The target is a bacterial HTH hxlR-type domain-containing protein.

Target sequence: MPHKKTEHQLSQSKCPIARAAALVGDPWVLLILRELREEARRFNELRNAIANISPRTLSARLKFLEQEGIVARTVIPETPPHVEYSLTEKGRALVPIIAQLQEYGETWLKT

Starting minibinder sequence: MKIEKEVIEKLYKKGDDEYKEFAKFLEKYITEEMAEEVLEALEYDDDALLMDLFDKYEEEVKKKEEQ

All structures and outcomes here are computed, so each verdict reflects a model's prediction and not a binding experiment.

## Candidate 1

Glu43Met, in the binder's helix 3, leaves predicted affinity about the same. Both side chains only graze target Pro80 and Pro81, so trading a charge for a flexible hydrophobic group seems to matter little. The starting design remains the parent.

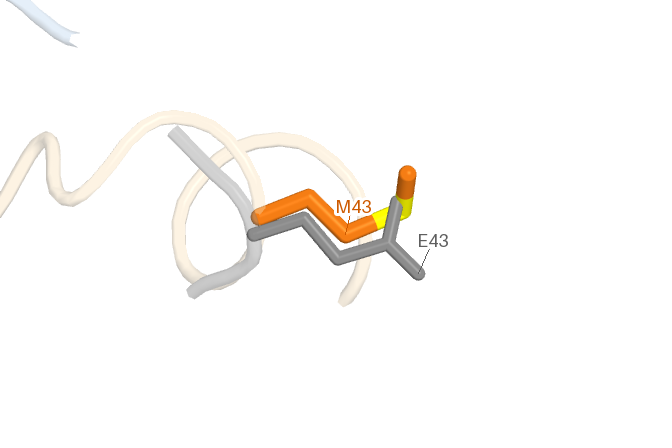
Glu43Met, with the old side chain gray and the new one orange; target residues, blue in the close-ups, are too distant to be drawn here. Here and below, any dashes link polar atoms that lie close in one sampled model; the text follows the consensus of the predictions, so the two can differ.

## Candidate 2

Met51Ala, in helix 4, is expected to reduce affinity sharply. The parent's methionine lies against target Pro55, Arg56 and Ser59, whereas the alanine variant cannot be placed reliably. A methyl group probably leaves too much of this surface uncovered.

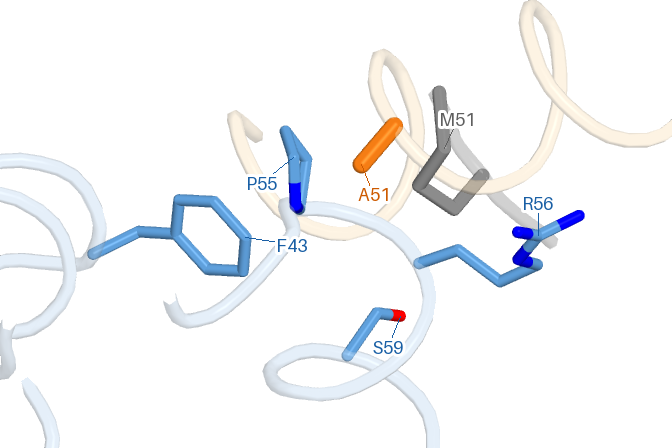
Met51Ala beside target Phe43, Pro55, Arg56 and Ser59.

## Candidate 3

With Tyr19Val in helix 2 and Glu58Tyr in helix 4, the design ranks lower. Tyr19 rests on target Pro55 and Glu58 pairs with target Arg56, but neither replacement keeps a stable contact. Binder Asp46 also loses its salt bridge to target Arg73. Either change could be responsible.

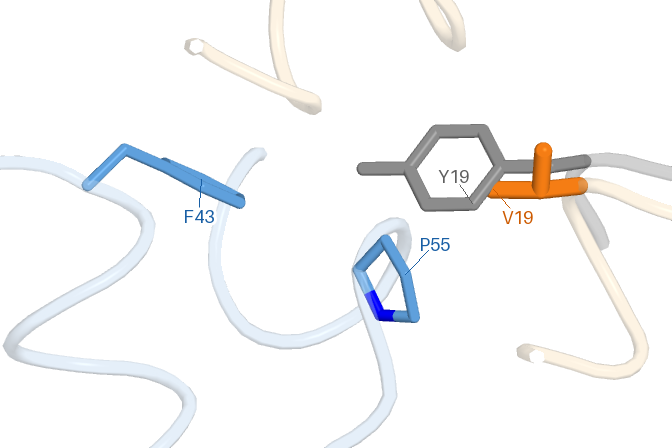
Tyr19Val with target Phe43 and Pro55.

## Candidate 4

Predicted affinity falls with Ala48Asp, in helix 4. Alanine sits against target Phe43 and Ser59, with a backbone hydrogen bond to the serine. Aspartate touches both and adds a salt bridge to target Lys63, but it also approaches target Glu66. Repulsion between these acids may outweigh the gain.

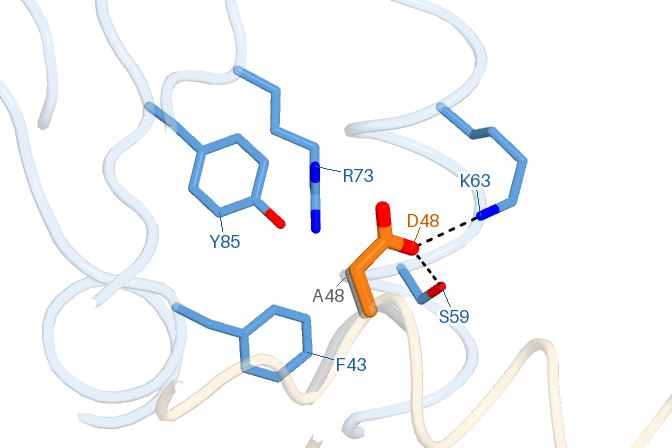
Ala48Asp among target Phe43, Ser59, Lys63, Arg73 and Tyr85.

## Candidate 5

Ala48Thr scores about level with the parent, which is retained. Threonine exchanges alanine's contacts for packing against target Lys63 and a hydrogen bond to target Tyr85. Binder Phe54 and Glu58 meanwhile disengage from target Arg56, so gains and losses may cancel.

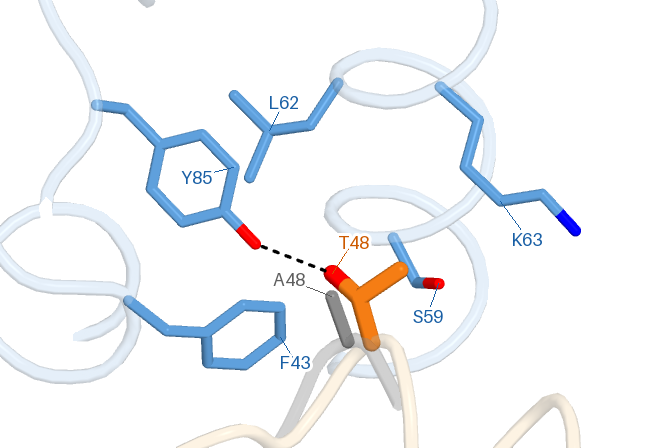
Ala48Thr with target Phe43, Ser59, Leu62, Lys63 and Tyr85.

## Candidate 6

Asp46Tyr, in the loop before helix 4, makes the design far less likely to bind, by the model. Aspartate forms a salt bridge with target Arg73 and touches target Val83; with tyrosine, no dependable complex emerges. The site probably suits a small acid better than a bulky neutral ring.

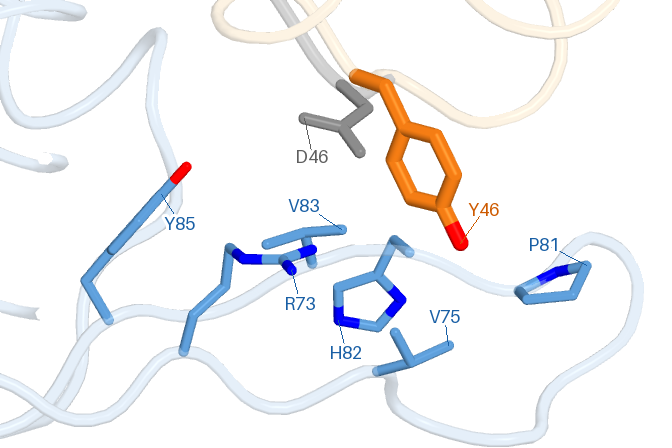
Asp46Tyr near target Arg73, Val75, Pro81, His82, Val83 and Tyr85.

## Candidate 7

Lys14Arg, Asp16Ser and Glu18Lys together rank far lower, and the binder's placement becomes uncertain. In the parent, Lys14 of helix 1 only brushes target Asn44, loop residue Asp16 pairs with target Arg47, and Glu18 of helix 2 hydrogen-bonds to target Ser54 and the Arg56 backbone. Lysine is poorly suited to replace that acceptor beside an arginine, although its effect is not isolated.

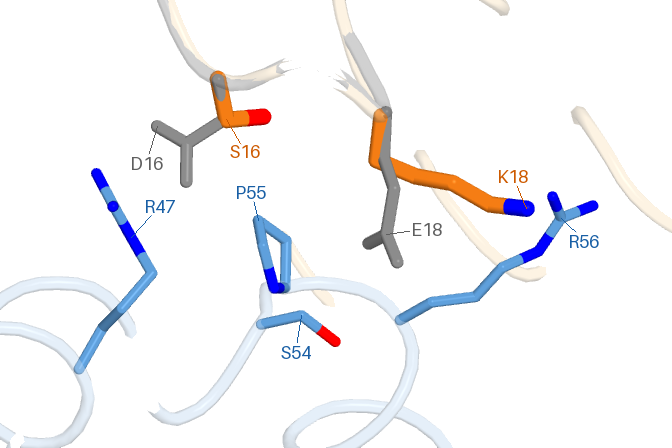
Glu18Lys and Asp16Ser, laid onto the parent's pose, with target Arg47, Ser54, Pro55 and Arg56.

## Candidate 8

Met51Phe, Phe54Asp and Asp55Glu, all in helix 4, leave predicted affinity essentially unchanged and are not kept. Phe51 covers the same target residues as methionine, suggesting that another large hydrophobic group can serve. Asp54 replaces ring packing with a salt bridge to target Arg56, perhaps compensating for the one that Glu55 no longer makes.

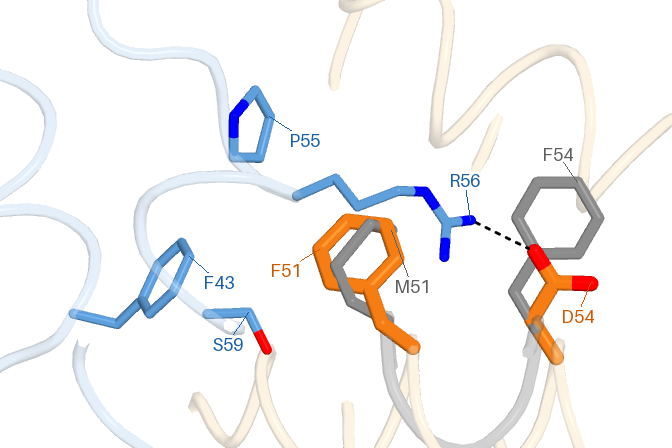
Met51Phe and Phe54Asp with target Phe43, Pro55, Arg56 and Ser59.

## Candidate 9

Asp47Val with Met51Glu, both in helix 4, scores far below the parent and yields no trustworthy arrangement. Asp47 normally lies against target Phe43, and Met51 against target Pro55, Arg56 and Ser59. A charge in place of the methionine is a plausible cause, but the valine may contribute.

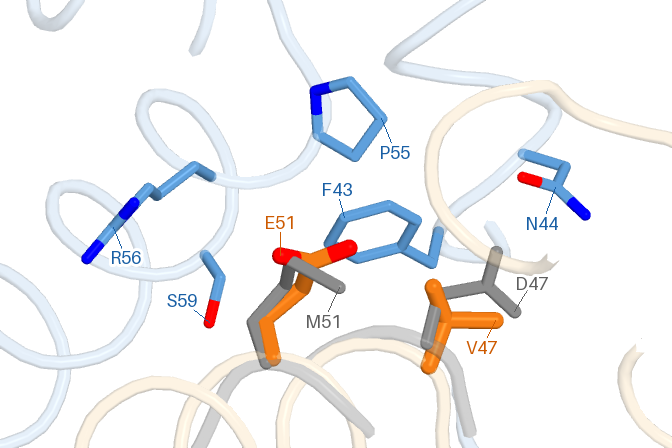
Met51Glu and Asp47Val near target Phe43, Asn44, Pro55, Arg56 and Ser59.

## Candidate 10

Ala48Arg ranks about the same as the parent and is not adopted. Arginine keeps contact with target Phe43 and Ser59, reaches Lys63 and Tyr85, and pairs with Glu66. However, it nears the like charge of target Arg73, and binder Glu58 loses its salt bridge to target Arg56, which may offset the added contacts.

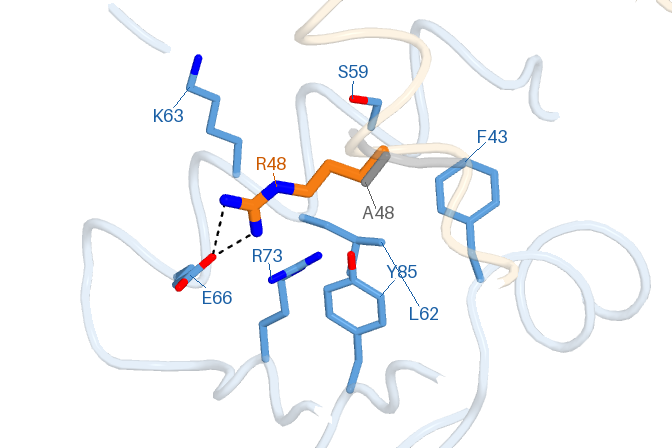
Ala48Arg among target Phe43, Ser59, Leu62, Lys63, Glu66, Arg73 and Tyr85.

## Candidate 11

Asp45Thr, in the loop after helix 3, is expected to reduce affinity. The salt bridge to target Arg42 gives way to contact with target Pro80 and a backbone hydrogen bond with Pro81. Binder Asp16 and Glu18 also lose contacts with target Pro55 and Arg56, suggesting that a local gain comes at a cost across the interface.

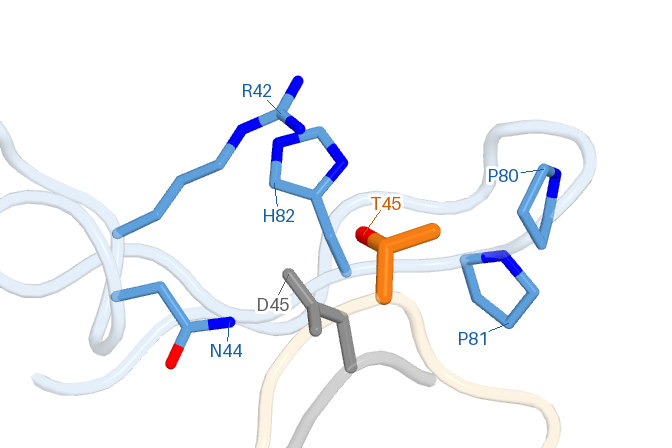
Asp45Thr with target Arg42, Asn44, Pro80, Pro81 and His82.

## Candidate 12

The pair Tyr19Glu and Tyr44Phe ranks lower, with no well-defined complex. In the parent, Tyr19 covers target Pro55, and Tyr44 of helix 3 meets target Val75 and Pro81. Losing the ring at 19, as in candidate 3, may be the cause, but the missing hydroxyl at 44 cannot be excluded.

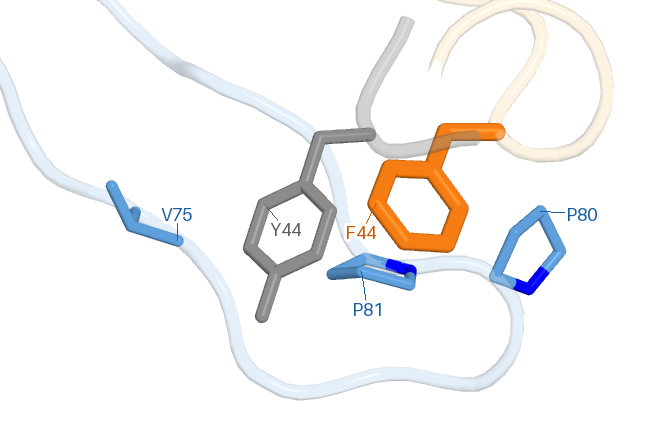
Tyr44Phe beside target Val75, Pro80 and Pro81.

## Candidate 13

Asp52Gln, in helix 4, is expected to enhance affinity greatly, and this candidate becomes the parent. The salt bridge to target Lys63 is replaced by packing against that lysine, and binder Asp47 gains a hydrogen bond to target Asn44. A longer, neutral amide may fit with a smaller desolvation cost, although the contacts hardly explain so large a gain.

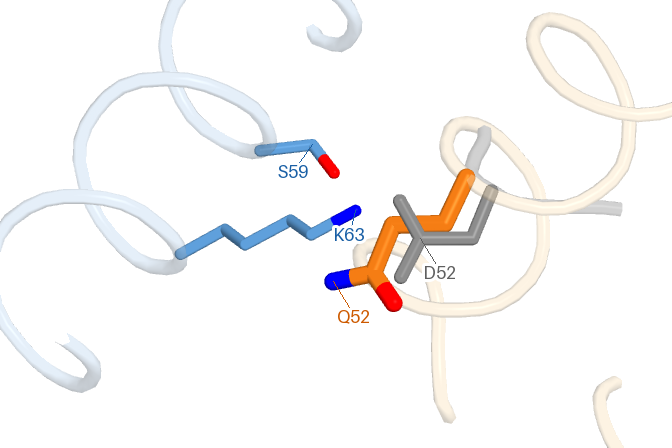
Asp52Gln with target Ser59 and Lys63.

## Candidate 14

Predicted affinity falls steeply with Ala48Gly, Gln52Lys and Glu58Tyr, and the model finds no convincing placement. Glycine removes the methyl group facing target Phe43 and may loosen helix 4, lysine brings a like charge toward target Lys63, and tyrosine cannot form the salt bridge to target Arg56. Their separate costs are unknown.

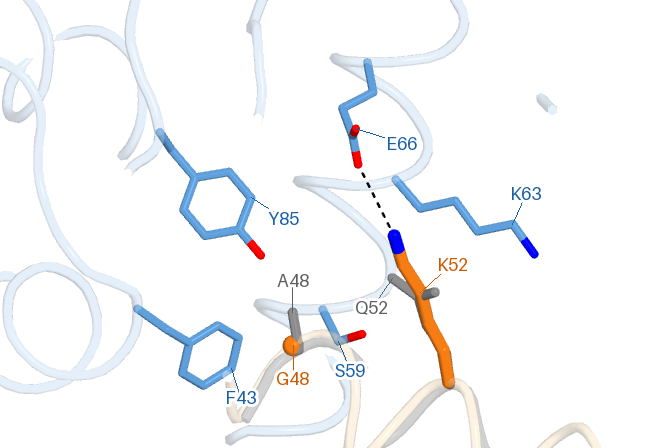
Ala48Gly and Gln52Lys near target Phe43, Ser59, Lys63, Glu66 and Tyr85.

## Candidate 15

Asp47Tyr scores far below the parent. Tyrosine still touches target Phe43 and Asn44 but lacks aspartate's hydrogen bond to the latter, and binder Asp16 loses contact with target Pro55. The ring may be too bulky for the binder to seat as before.

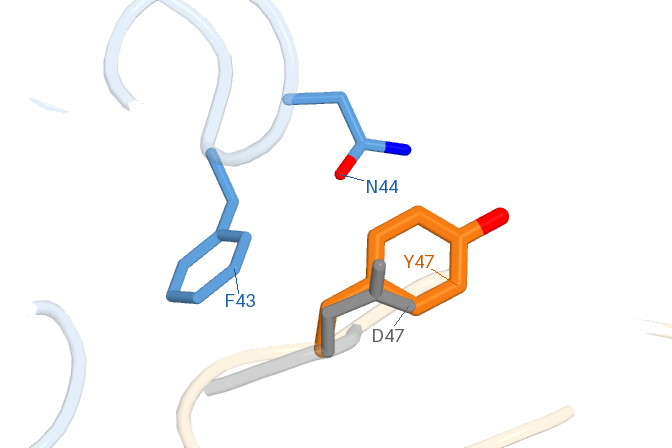
Asp47Tyr against target Phe43 and Asn44.

## Candidate 16

With Gln52Met and Phe54Trp, the design is much less likely to bind, by the model. Met52 still lies against target Lys63, and Trp54 against target Arg56, so the contacts do not explain the drop. Either the lost amide or the larger ring could matter.

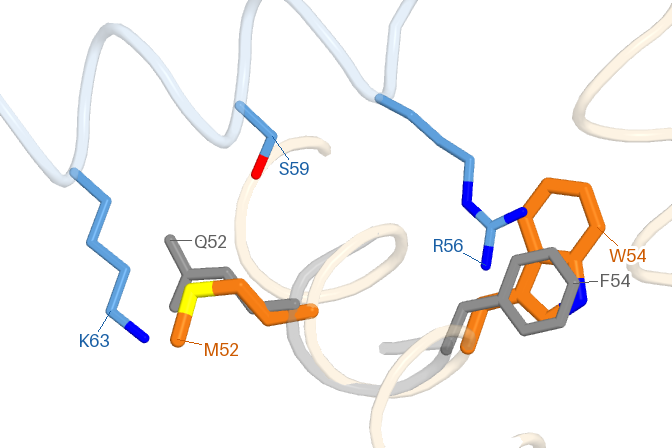
Gln52Met and Phe54Trp with target Arg56, Ser59 and Lys63.

## Candidate 17

Predicted affinity rises with Asp16Asn and Glu43Tyr, giving a new parent. Asn16 stays against target Pro55 but gives up the salt bridge to target Arg47. Tyr43 settles onto target Pro80 and Pro81, which glutamate only skims. Aromatic rings pair well with proline, which could explain why this result differs from that of Glu43Met, but neither change is tested alone.

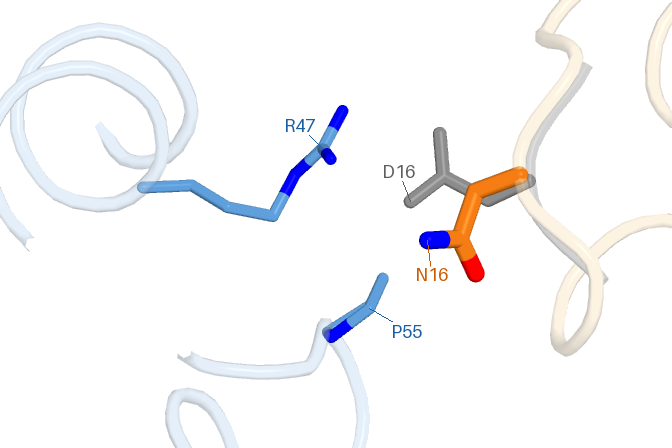
Asp16Asn with target Arg47 and Pro55.

## Candidate 18

Lys5Glu, Glu18Asp and Leu42Phe together rank higher and are kept. The shorter Asp18 preserves the hydrogen bonds to target Ser54 and the Arg56 backbone, still rests against Arg56, and adds contact with Pro55. Positions 5, in helix 1, and 42, in helix 3, have no lasting target contact before or after. A closer fit at 18 is plausible, though indirect effects of the other changes remain possible.

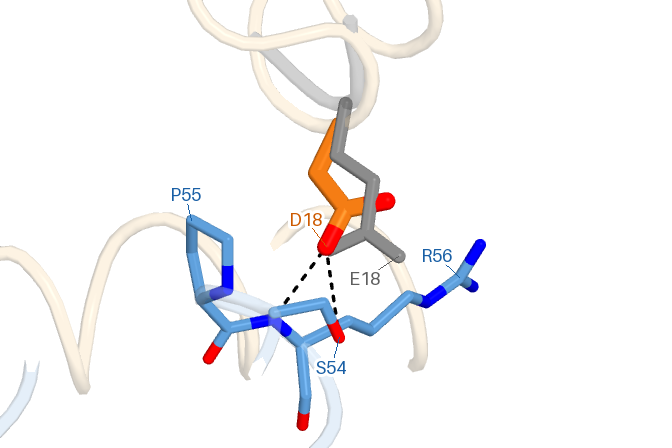
Glu18Asp with target Ser54, Pro55 and Arg56.

## Final design and the target's preferences

Candidate 18 is the best design overall and ranks far above the start, with a confidently predicted interface. It carries Lys5Glu, Asp16Asn, Glu18Asp, Leu42Phe, Glu43Tyr and Asp52Gln.

Final sequence: MKIEEEVIEKLYKKGNDDYKEFAKFLEKYITEEMAEEVLEAFYYDDDALLMQLFDKYEEEVKKKEEQ

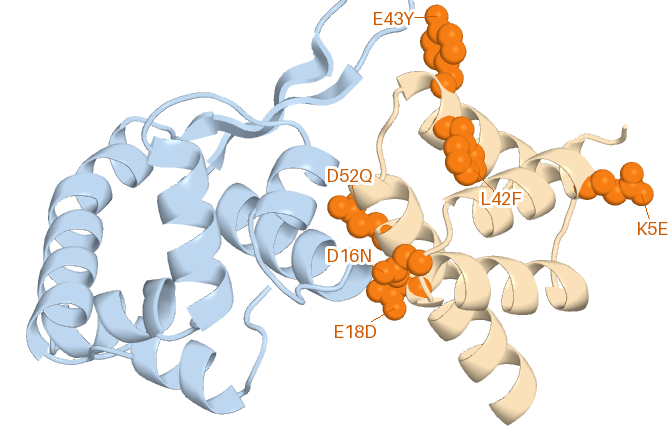
The final complex, with the target pale blue, the binder pale orange and side chains that differ from the start shown as orange spheres.

Around target Ser54, Pro55, Arg56 and Ser59, the predictions favor a large hydrophobic residue at binder position 51, a small acid at 18 and, less certainly, tyrosine at 19. Binder Phe54, Asp55 and Glu58 surround the arginine with a ring and negative charges. Opposite target Lys63, glutamine at 52 gives the clearest single predicted gain.

Toward target Phe43, Asn44 and Arg73, the model favors aspartates at binder positions 46 and 47, with alanine sufficient at 48. Tyrosines at 43 and 44 cover target Pro81, the latter also reaching Val75. Aspartate is preferred to threonine at 45, although its salt bridge is absent from the final model.

The predictions argue against alanine at binder position 51, tyrosine at 46 or 47, and aspartate at 48. Lysine at 18 or 52 is also suspect, though seen only alongside other changes. They give little reason to pursue salt bridges for their own sake, since two steps that raise predicted affinity each give one up.